Interviewer: A lone phenylalanine stands out in this site, a loop residue among helices rich in lysine and arginine. It belongs to a PIN domain-containing protein from candidate division MSBL1, and the chain shown may be just one domain.

The target sequence is: MPKKREVVADTSALLSLQSGDLLRQIGERYTLLVTESVVEELQDFARHDDELGDMAREILRKGEFLDVRTVRTTEEIPEVESTDNEVYNLALEEELMLMTDDVKLCRKIEKVETAFSTYFLGFLVESDELTTEEALEKLRSMRDRRNWKENMIYLTTRKELEKLL

The starting design, an 89-residue minibinder, is: NKEEEYALYEEFKEAYEELKESGEDSEEAVEAFMEKLIEAFKEINPEAAEVAEEFFENYEFIVARFGISFEEFLEIVMEVIEDYLEEEQ

Predicted starting complex, target first:
């Protein structure tokens, strides 16, 4: 059995994976590295009685798929929040990819390779773990629960998946 | 004014189809198309214009990250505009 690959995930990516009911399936193939601030952010969301809180509570319940790491590097990107700087520095320090659905963050970082959560959805289709139709259903769930109606990640991913039909 | 919105959409849909048929896929042609589209919709459907503006601001990144053509990017933009025409009917 091959060793699990490691990827750093921020809060946006974890919420996206949960919104598509993908966290277990991805967590079985990847070790998801997170910072303590990402966990704290999820705990803050989990205090609210709403959809976002529900997703955050489910992510925390699935903590077996999360590897919480402490960050030592203190490089800062201008105009980036401290939580985002922490996940960037973790990915930089570990020489790992950063999974994030924050397009503005992706545009600001250059030293770390990034991928959207929907890239991993496409990976599941390519590996025959999901049919294209199943992947489109999961993407629609992500759209609905993340309120991605006119979101460029959603629309572009949908177009790419529809090519495979 | 719904009739004005549809007339404007049809104008840009025709321009998009002409670009598609010509095989034009230059960054300059895409940018010219997007600038005209955003400007035209600003007064008629500002929400649609705002979303188109967000797409345009990020288009180089999205095109590169997803590996889509500029033609495919414009097709997505036209779909977004059409959705706004159908919204709040």
């Amino acid at each position: 059995m091959p060793k699990k690959r490691e990827v750093v995930a921020d809060t946006s990516a974890l919420l996206s994976l949960q919104s598509g009911d993908l966290l277990r399936q991805i967590g079985e193939r990847y070790t998801l590295l997170v910072t303590e601030s990402v966990v704290e952010e999820l705990q803050d969301f989990a205090r609210h009685d709403d959809e976002l809180g529900d997703m955050a509570r489910e992510i925390l319940r699935k903590g077996e798929f999360l590897d919480v790491r402490t960050v030592r590097t203190t490089e800062e990107i201008p105009e980036v929040e401290s939580t985002d700087n922490e996940v960037y520095n973790l990915a930089l320090e570990e020489e790992l990819m950063l999974m994030t659905d924050d397009v503005k963050l992706c545009r600001k970082i250059e030293k770390v390779e990034t991928a959207f959560s929907t890239y991993f959805l496409g990976f599941l289709v390519e590996s025959d773990e999901l049919t294209t139709e199943e992947a489109l259903e999961k993407l629609r769930s992500m759209r609905d629960r993340r309120n991605w109606k006119e979101n460029m990640i959603y629309l572009t991913t949908r177009k790419e998946l529809e090519k495979l039909l | 004014n719904k009739e004005e919105e549809y007339a404007l959409y049809e104008e840009f849909k025709e321009a998009y189809e002409e670009l598609k048929e010509s095989g034009e896929d230059s960054e300059e042609a895409v940018e010219a198309f997007m600038e005209k589209l955003i400007e035209a919709f600003k007064e008629i459907n500002p929400e649609a214009a705002e979303v188109a503006e967000e797409f345009f601001e990020n288009y180089e990144f999205i095109v590169a990250r997803f590996g889509i053509s500029f033609e495919e990017f414009l097709e997505i933009v036209m779909e977004v505009i059409e959705d706004y025409l159908e919204e709040e009917q």

How do they meet?

Designer: The structures and binding outcomes here are all computed, and none rests on an experiment. That phenylalanine is the target's F116. The binder's third helix lies across it and the target's V103, C106, R107 and M152. The following loop and fourth helix run along the target helix bearing L155, T156, R158, K159, E160 and K163. Each mutant makes one substitution in the running best and is compared with it.

Interviewer: What happens with D83L, in the binder's fourth helix?

Designer: Predicted binding is stronger. The aspartate sits near the target's E150, negative beside negative. Leucine removes that pairing and only grazes the target's K149, while the binder's I62 loses contact with T156. With so little new contact, relief of repulsion is the likely benefit. D83L enters the running best.

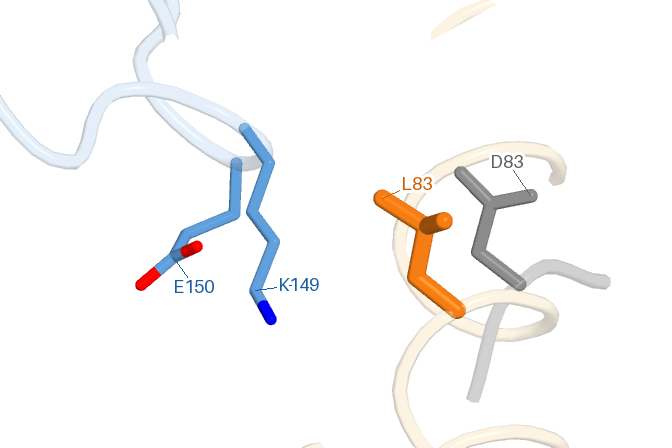
D83L near the target's K149 and E150, with the old side chain gray, the new one orange and target residues blue. In every panel, a dashed line is a polar contact in that particular model; the discussion ignores those that don't recur across predictions.

Interviewer: And F61I, in the third helix?

Designer: This mutant is predicted to bind worse. The phenylalanine ring spans the target's V103, C106, R107 and F116, whereas isoleucine reaches only C106 and R107. The binder's N58 picks up V103, but its F55 loses L155. A smaller, branched side chain seems unable to cover this broad patch.

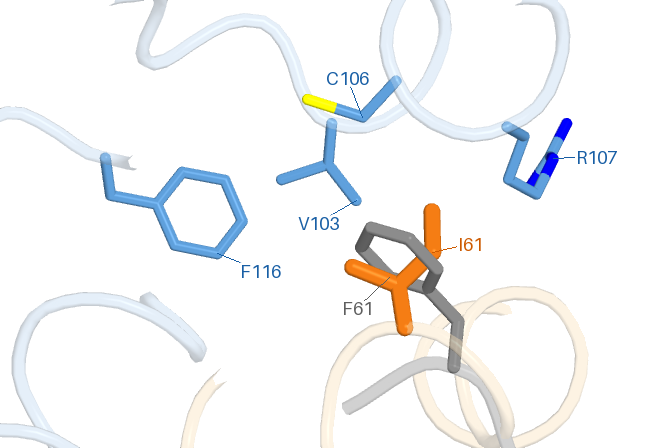
F61I with the target's V103, C106, R107 and F116.

Interviewer: How does F66I fare, in the loop between those helices?

Designer: Predicted binding is much weaker. Phenylalanine bridges the target's F116 and T156, and isoleucine keeps only F116. The binder's R65 leaves F116 and gains hydrogen bonds to the backbone of C106 and I109, while its V80 loses E150. The ring's reach probably helps seat the whole loop.

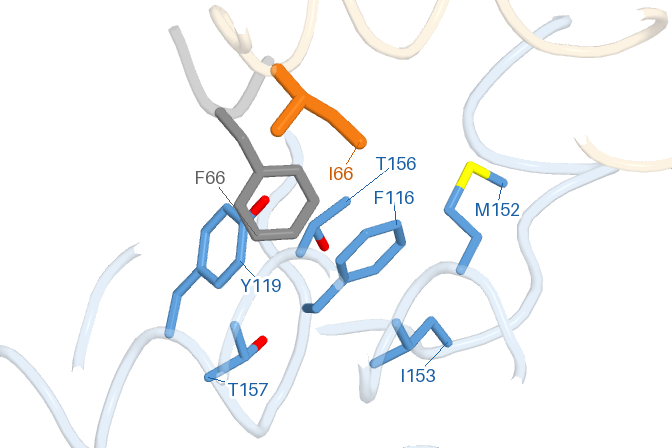
F66I among the target's F116, Y119, M152, I153, T156 and T157.

Interviewer: What about E57P, in the third helix?

Designer: It is predicted to bind far worse. The glutamate only brushes the target's R107, yet the mutant has no reliable modelled placement on the target. Proline lacks the amide hydrogen a helix needs, so it may distort the helix carrying the binder's F55, N58 and F61.

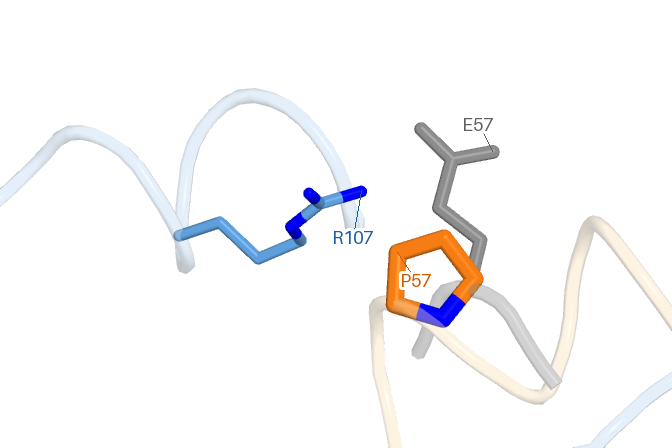
E57P beside the target's R107.

Interviewer: What does E75R do in the fourth helix?

Designer: It makes predicted binding much weaker. The glutamate forms a salt bridge with the target's K159. With arginine, the complex is too uncertain for contacts to be described. Replacing an attraction with a positive charge facing lysine is a plausible cause.

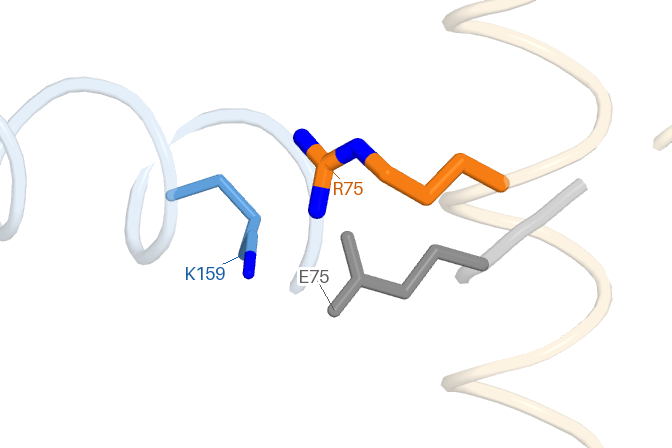
E75R beside the target's K159.

Interviewer: Take N58M, back in the third helix.

Designer: The mutant is predicted to bind much worse. Asparagine hydrogen-bonds to the target's R107 and rests against both R107 and M152. Methionine touches those and V103 but cannot keep the hydrogen bond. The binder's F55 also loses L155, and its R65 loses F116. Extra nonpolar surface appears a poor trade for a compact polar partner to the arginine.

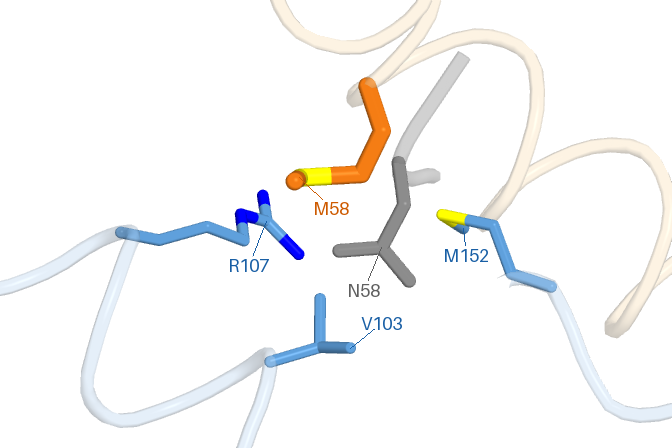
N58M with the target's V103, R107 and M152.

Interviewer: Suppose the loop takes F66Y.

Designer: Predicted binding is weaker. Tyrosine keeps the contacts with the target's F116 and T156 and adds a hydrogen bond to T157, so the contacts alone don't explain the loss. Perhaps the hydroxyl costs more to strip of water than its new bond repays.

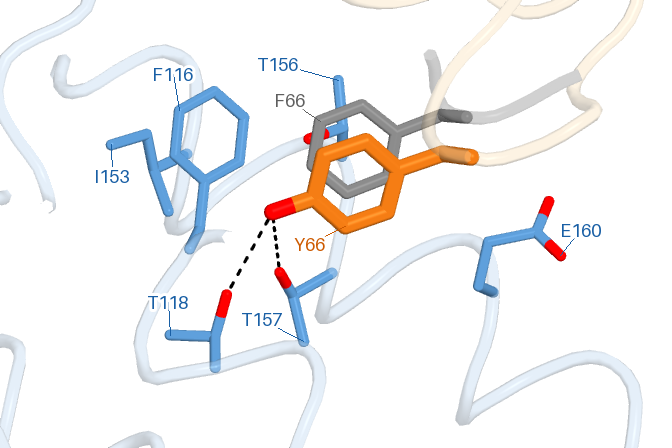
F66Y among the target's F116, T118, I153, T156, T157 and E160.

Interviewer: How does E75N compare?

Designer: It is predicted to bind worse. The salt bridge to the target's K159 becomes a hydrogen bond from a neutral amide. The partner is unchanged, which suggests that the negative charge itself matters.

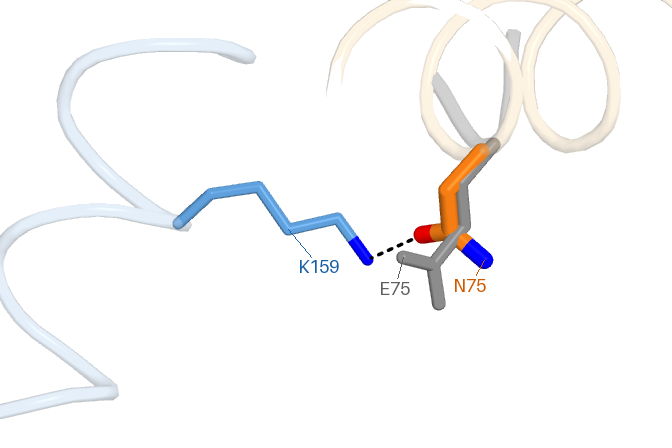
E75N with the target's K159.

Interviewer: And F55H, in the third helix?

Designer: Here predicted binding is weaker. Phenylalanine lies against the target's E150, M152 and L155. Histidine keeps M152 and hydrogen-bonds to the backbone of E150, but gives up L155. Nearby contacts shuffle: the binder's V51 gains E150, its F66 and F73 gain M152, its N58 loses M152, and its F61 loses F116. A smaller, polar ring probably suits the methionine and leucine surface less well.

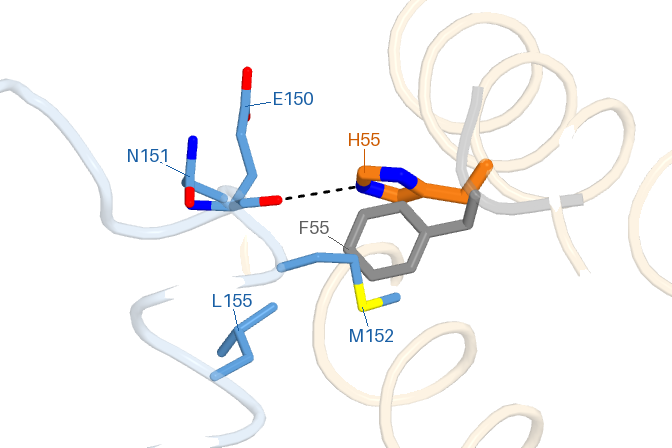
F55H with the target's E150, N151, M152 and L155.

Interviewer: What comes of G67M, in the loop?

Designer: That mutant is predicted to bind better. Glycine has no lasting contact with the target. Methionine leans against the target's E160, and its backbone hydrogen-bonds to E160 and K163. The binder's I62 also gains F116 and T156, and its F66 gains T157. Since those hydrogen bonds come from the backbone, I infer that part of the benefit is a better seated loop. G67M joins D83L in the running best.

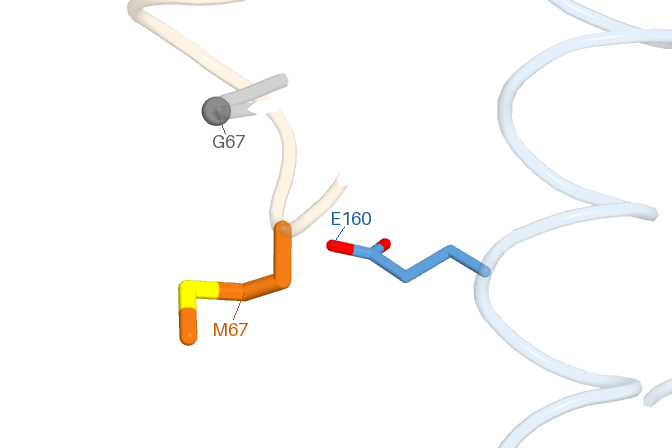
G67M beside the target's E160.

Interviewer: What is the result of F56Y, in the third helix?

Designer: Predicted binding is far weaker. Neither ring makes a persistent contact with the target, but the binder's M67 loses its hold on E160 and K163, backbone hydrogen bonds included. The effect looks indirect. The added hydroxyl may disturb the binder's own packing and shift the loop.

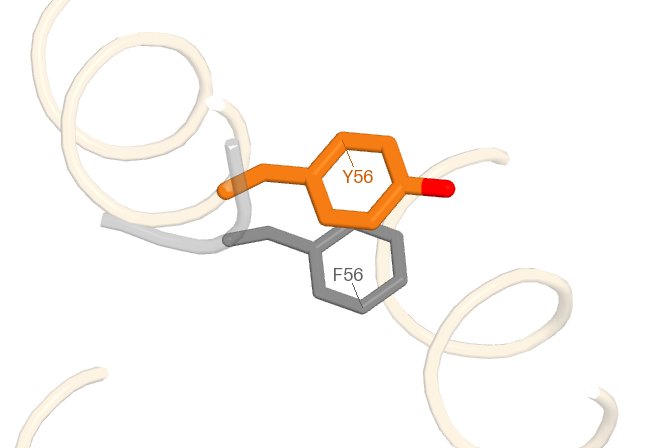
F56Y, with no target residue near enough to be drawn.

Interviewer: And with F61W?

Designer: The design is predicted to bind much worse. Tryptophan touches the target's V103, C106, R107 and F116, just as phenylalanine does, though the binder's I62 loses F116. That change hardly explains so large a drop. The bigger ring may crowd the patch, and together with the isoleucine result it suggests a narrow preference for size and shape.

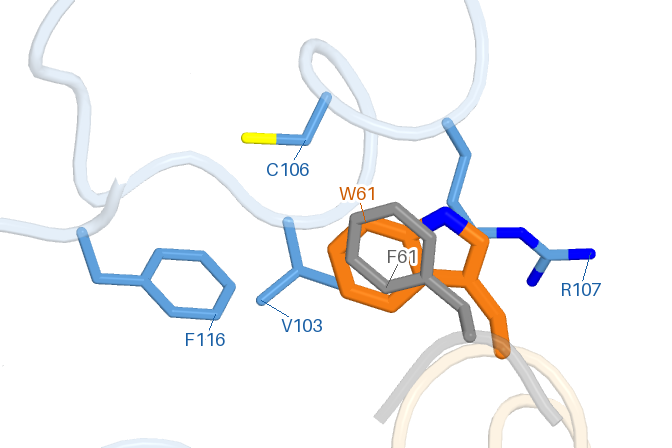
F61W with the target's V103, C106, R107 and F116.

Interviewer: What about I68L, in the loop?

Designer: It gives weaker predicted binding. Isoleucine sits against the target's T156 and E160, while leucine keeps T156 and swaps E160 for K159. The binder's E75 also settles against K159, and its M67 no longer leans on E160. The two side chains are isomers, so the branch position probably matters for holding the loop against E160.

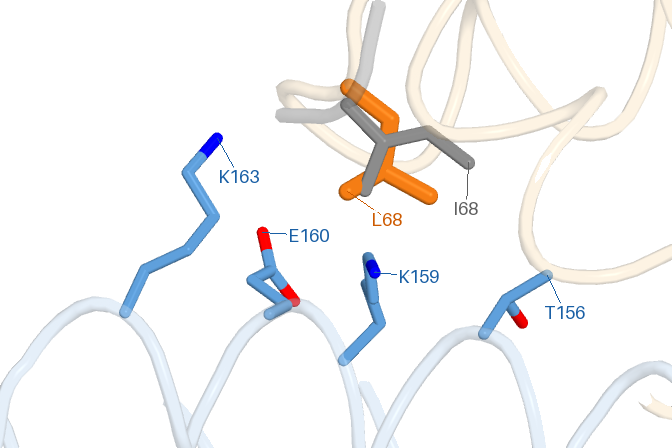
I68L with the target's T156, K159, E160 and K163.

Interviewer: Over in the first helix, what does E21A do?

Designer: Predicted binding is essentially unchanged. Neither glutamate nor alanine engages the target, and both are comfortable in a helix. The running best keeps its glutamate.

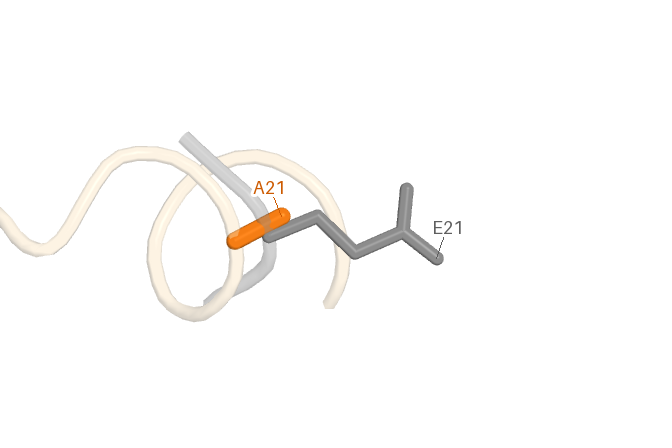
E21A, with no target residue close enough to be shown.

Interviewer: How about E72D, in the fourth helix?

Designer: This one is predicted to bind far worse. Glutamate lies along the target's K163 and forms a salt bridge with it. Aspartate pairs with both K159 and K163, but also comes close to the negative E160. The binder's I62 loses F116 and T156, and its F66 trades T157 for I153. The shorter side chain seems to bring repulsion and unsettle the nonpolar contacts, outweighing the added salt bridge.

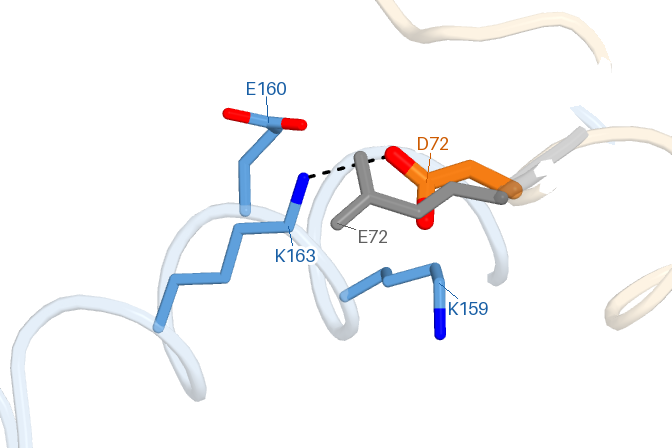
D72 replacing E72 near the target's K159, E160 and K163.

Interviewer: What does F66Y do now that M67 is beside it?

Designer: Predicted binding is much weaker. Both rings contact the target's F116, T156, T157 and E160, and tyrosine again adds a hydrogen bond to T157. The contacts still offer no explanation, but the hydroxyl is disfavored with either neighbor at position 67.

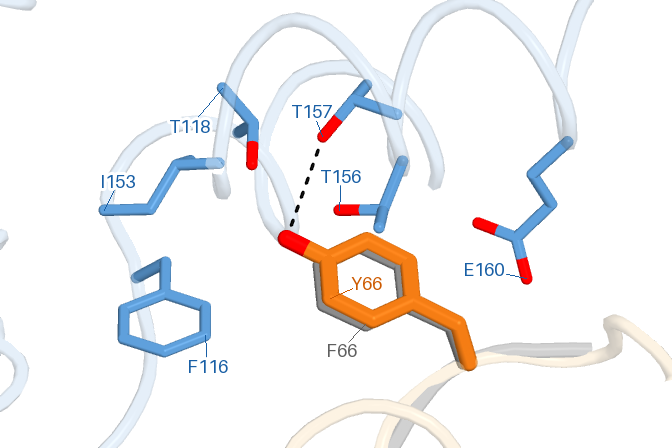
F66Y with the target's F116, T118, I153, T156, T157 and E160.

Interviewer: And E79W, in the fourth helix?

Designer: The mutant is predicted to bind much worse. Glutamate makes a salt bridge with the target's R158. Tryptophan replaces it with contact across L155, R158 and K159, while the binder's F61 loses R107 and its I62 loses F116 and T156. Besides removing the charge pair, the bulky ring may tilt the binder and loosen its third helix from the target.

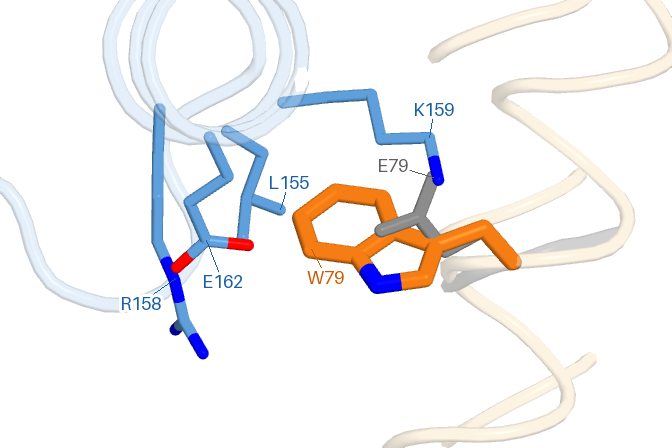
E79W with the target's L155, R158, K159 and E162, the old binder laid onto the new pose.

Interviewer: Where does E75V leave things?

Designer: With weaker predicted binding. Valine scarcely reaches the target's K159. The binder's E79 forms a salt bridge to that lysine instead, apparently without making up the loss. Arginine, asparagine and valine all fall short at position 75, consistent with a preference for negative charge.

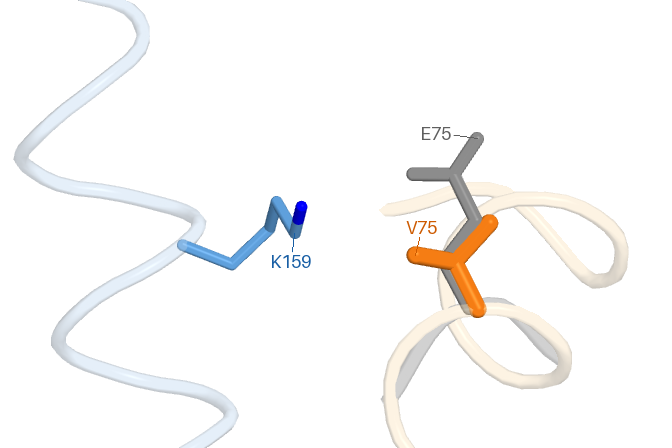
E75V beside the target's K159.

Interviewer: Which design is best overall?

Designer: The one carrying D83L and G67M, which is predicted to bind far better than the starting design and has a confidently modelled interface.

Its sequence is: NKEEEYALYEEFKEAYEELKESGEDSEEAVEAFMEKLIEAFKEINPEAAEVAEEFFENYEFIVARFMISFEEFLEIVMEVIELYLEEEQ

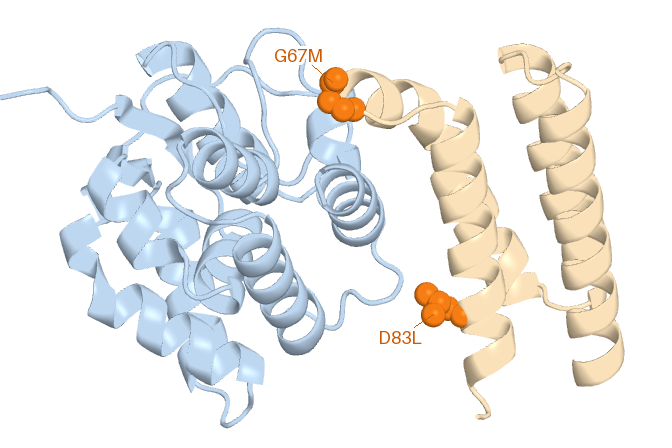
The whole final complex, with the target pale blue, the binder pale orange and the side chains that differ from the start as orange spheres.

Interviewer: So what does this target want from a binder?

Designer: The predictions favor a closely fitted nonpolar center. That means phenylalanine at binder position 55 against the target's M152 and L155, at 61 across V103, C106, R107 and F116, and at 66 between F116 and T156. Asparagine at 58 supplies a hydrogen bond to R107. The binder's I62, R65 and I76 also contribute contacts, though no mutant tests them directly.

In the loop, the predictions favor methionine at 67 and isoleucine at 68, both against the target's E160. Along the fourth helix they favor glutamates at 72, 75 and 79, paired with the target's K163, K159 and R158 respectively, and uncharged leucine over aspartate at 83.

They disfavor aspartate near the target's E150 or E160, positive charge facing K159, proline in the third helix, and smaller, larger or more polar replacements for the interface phenylalanines. Even the binder's F56, away from the target, is best left alone. An added hydrogen bond or a broader contact is no assurance of stronger predicted binding, so check what a substitution does to its neighbors as well.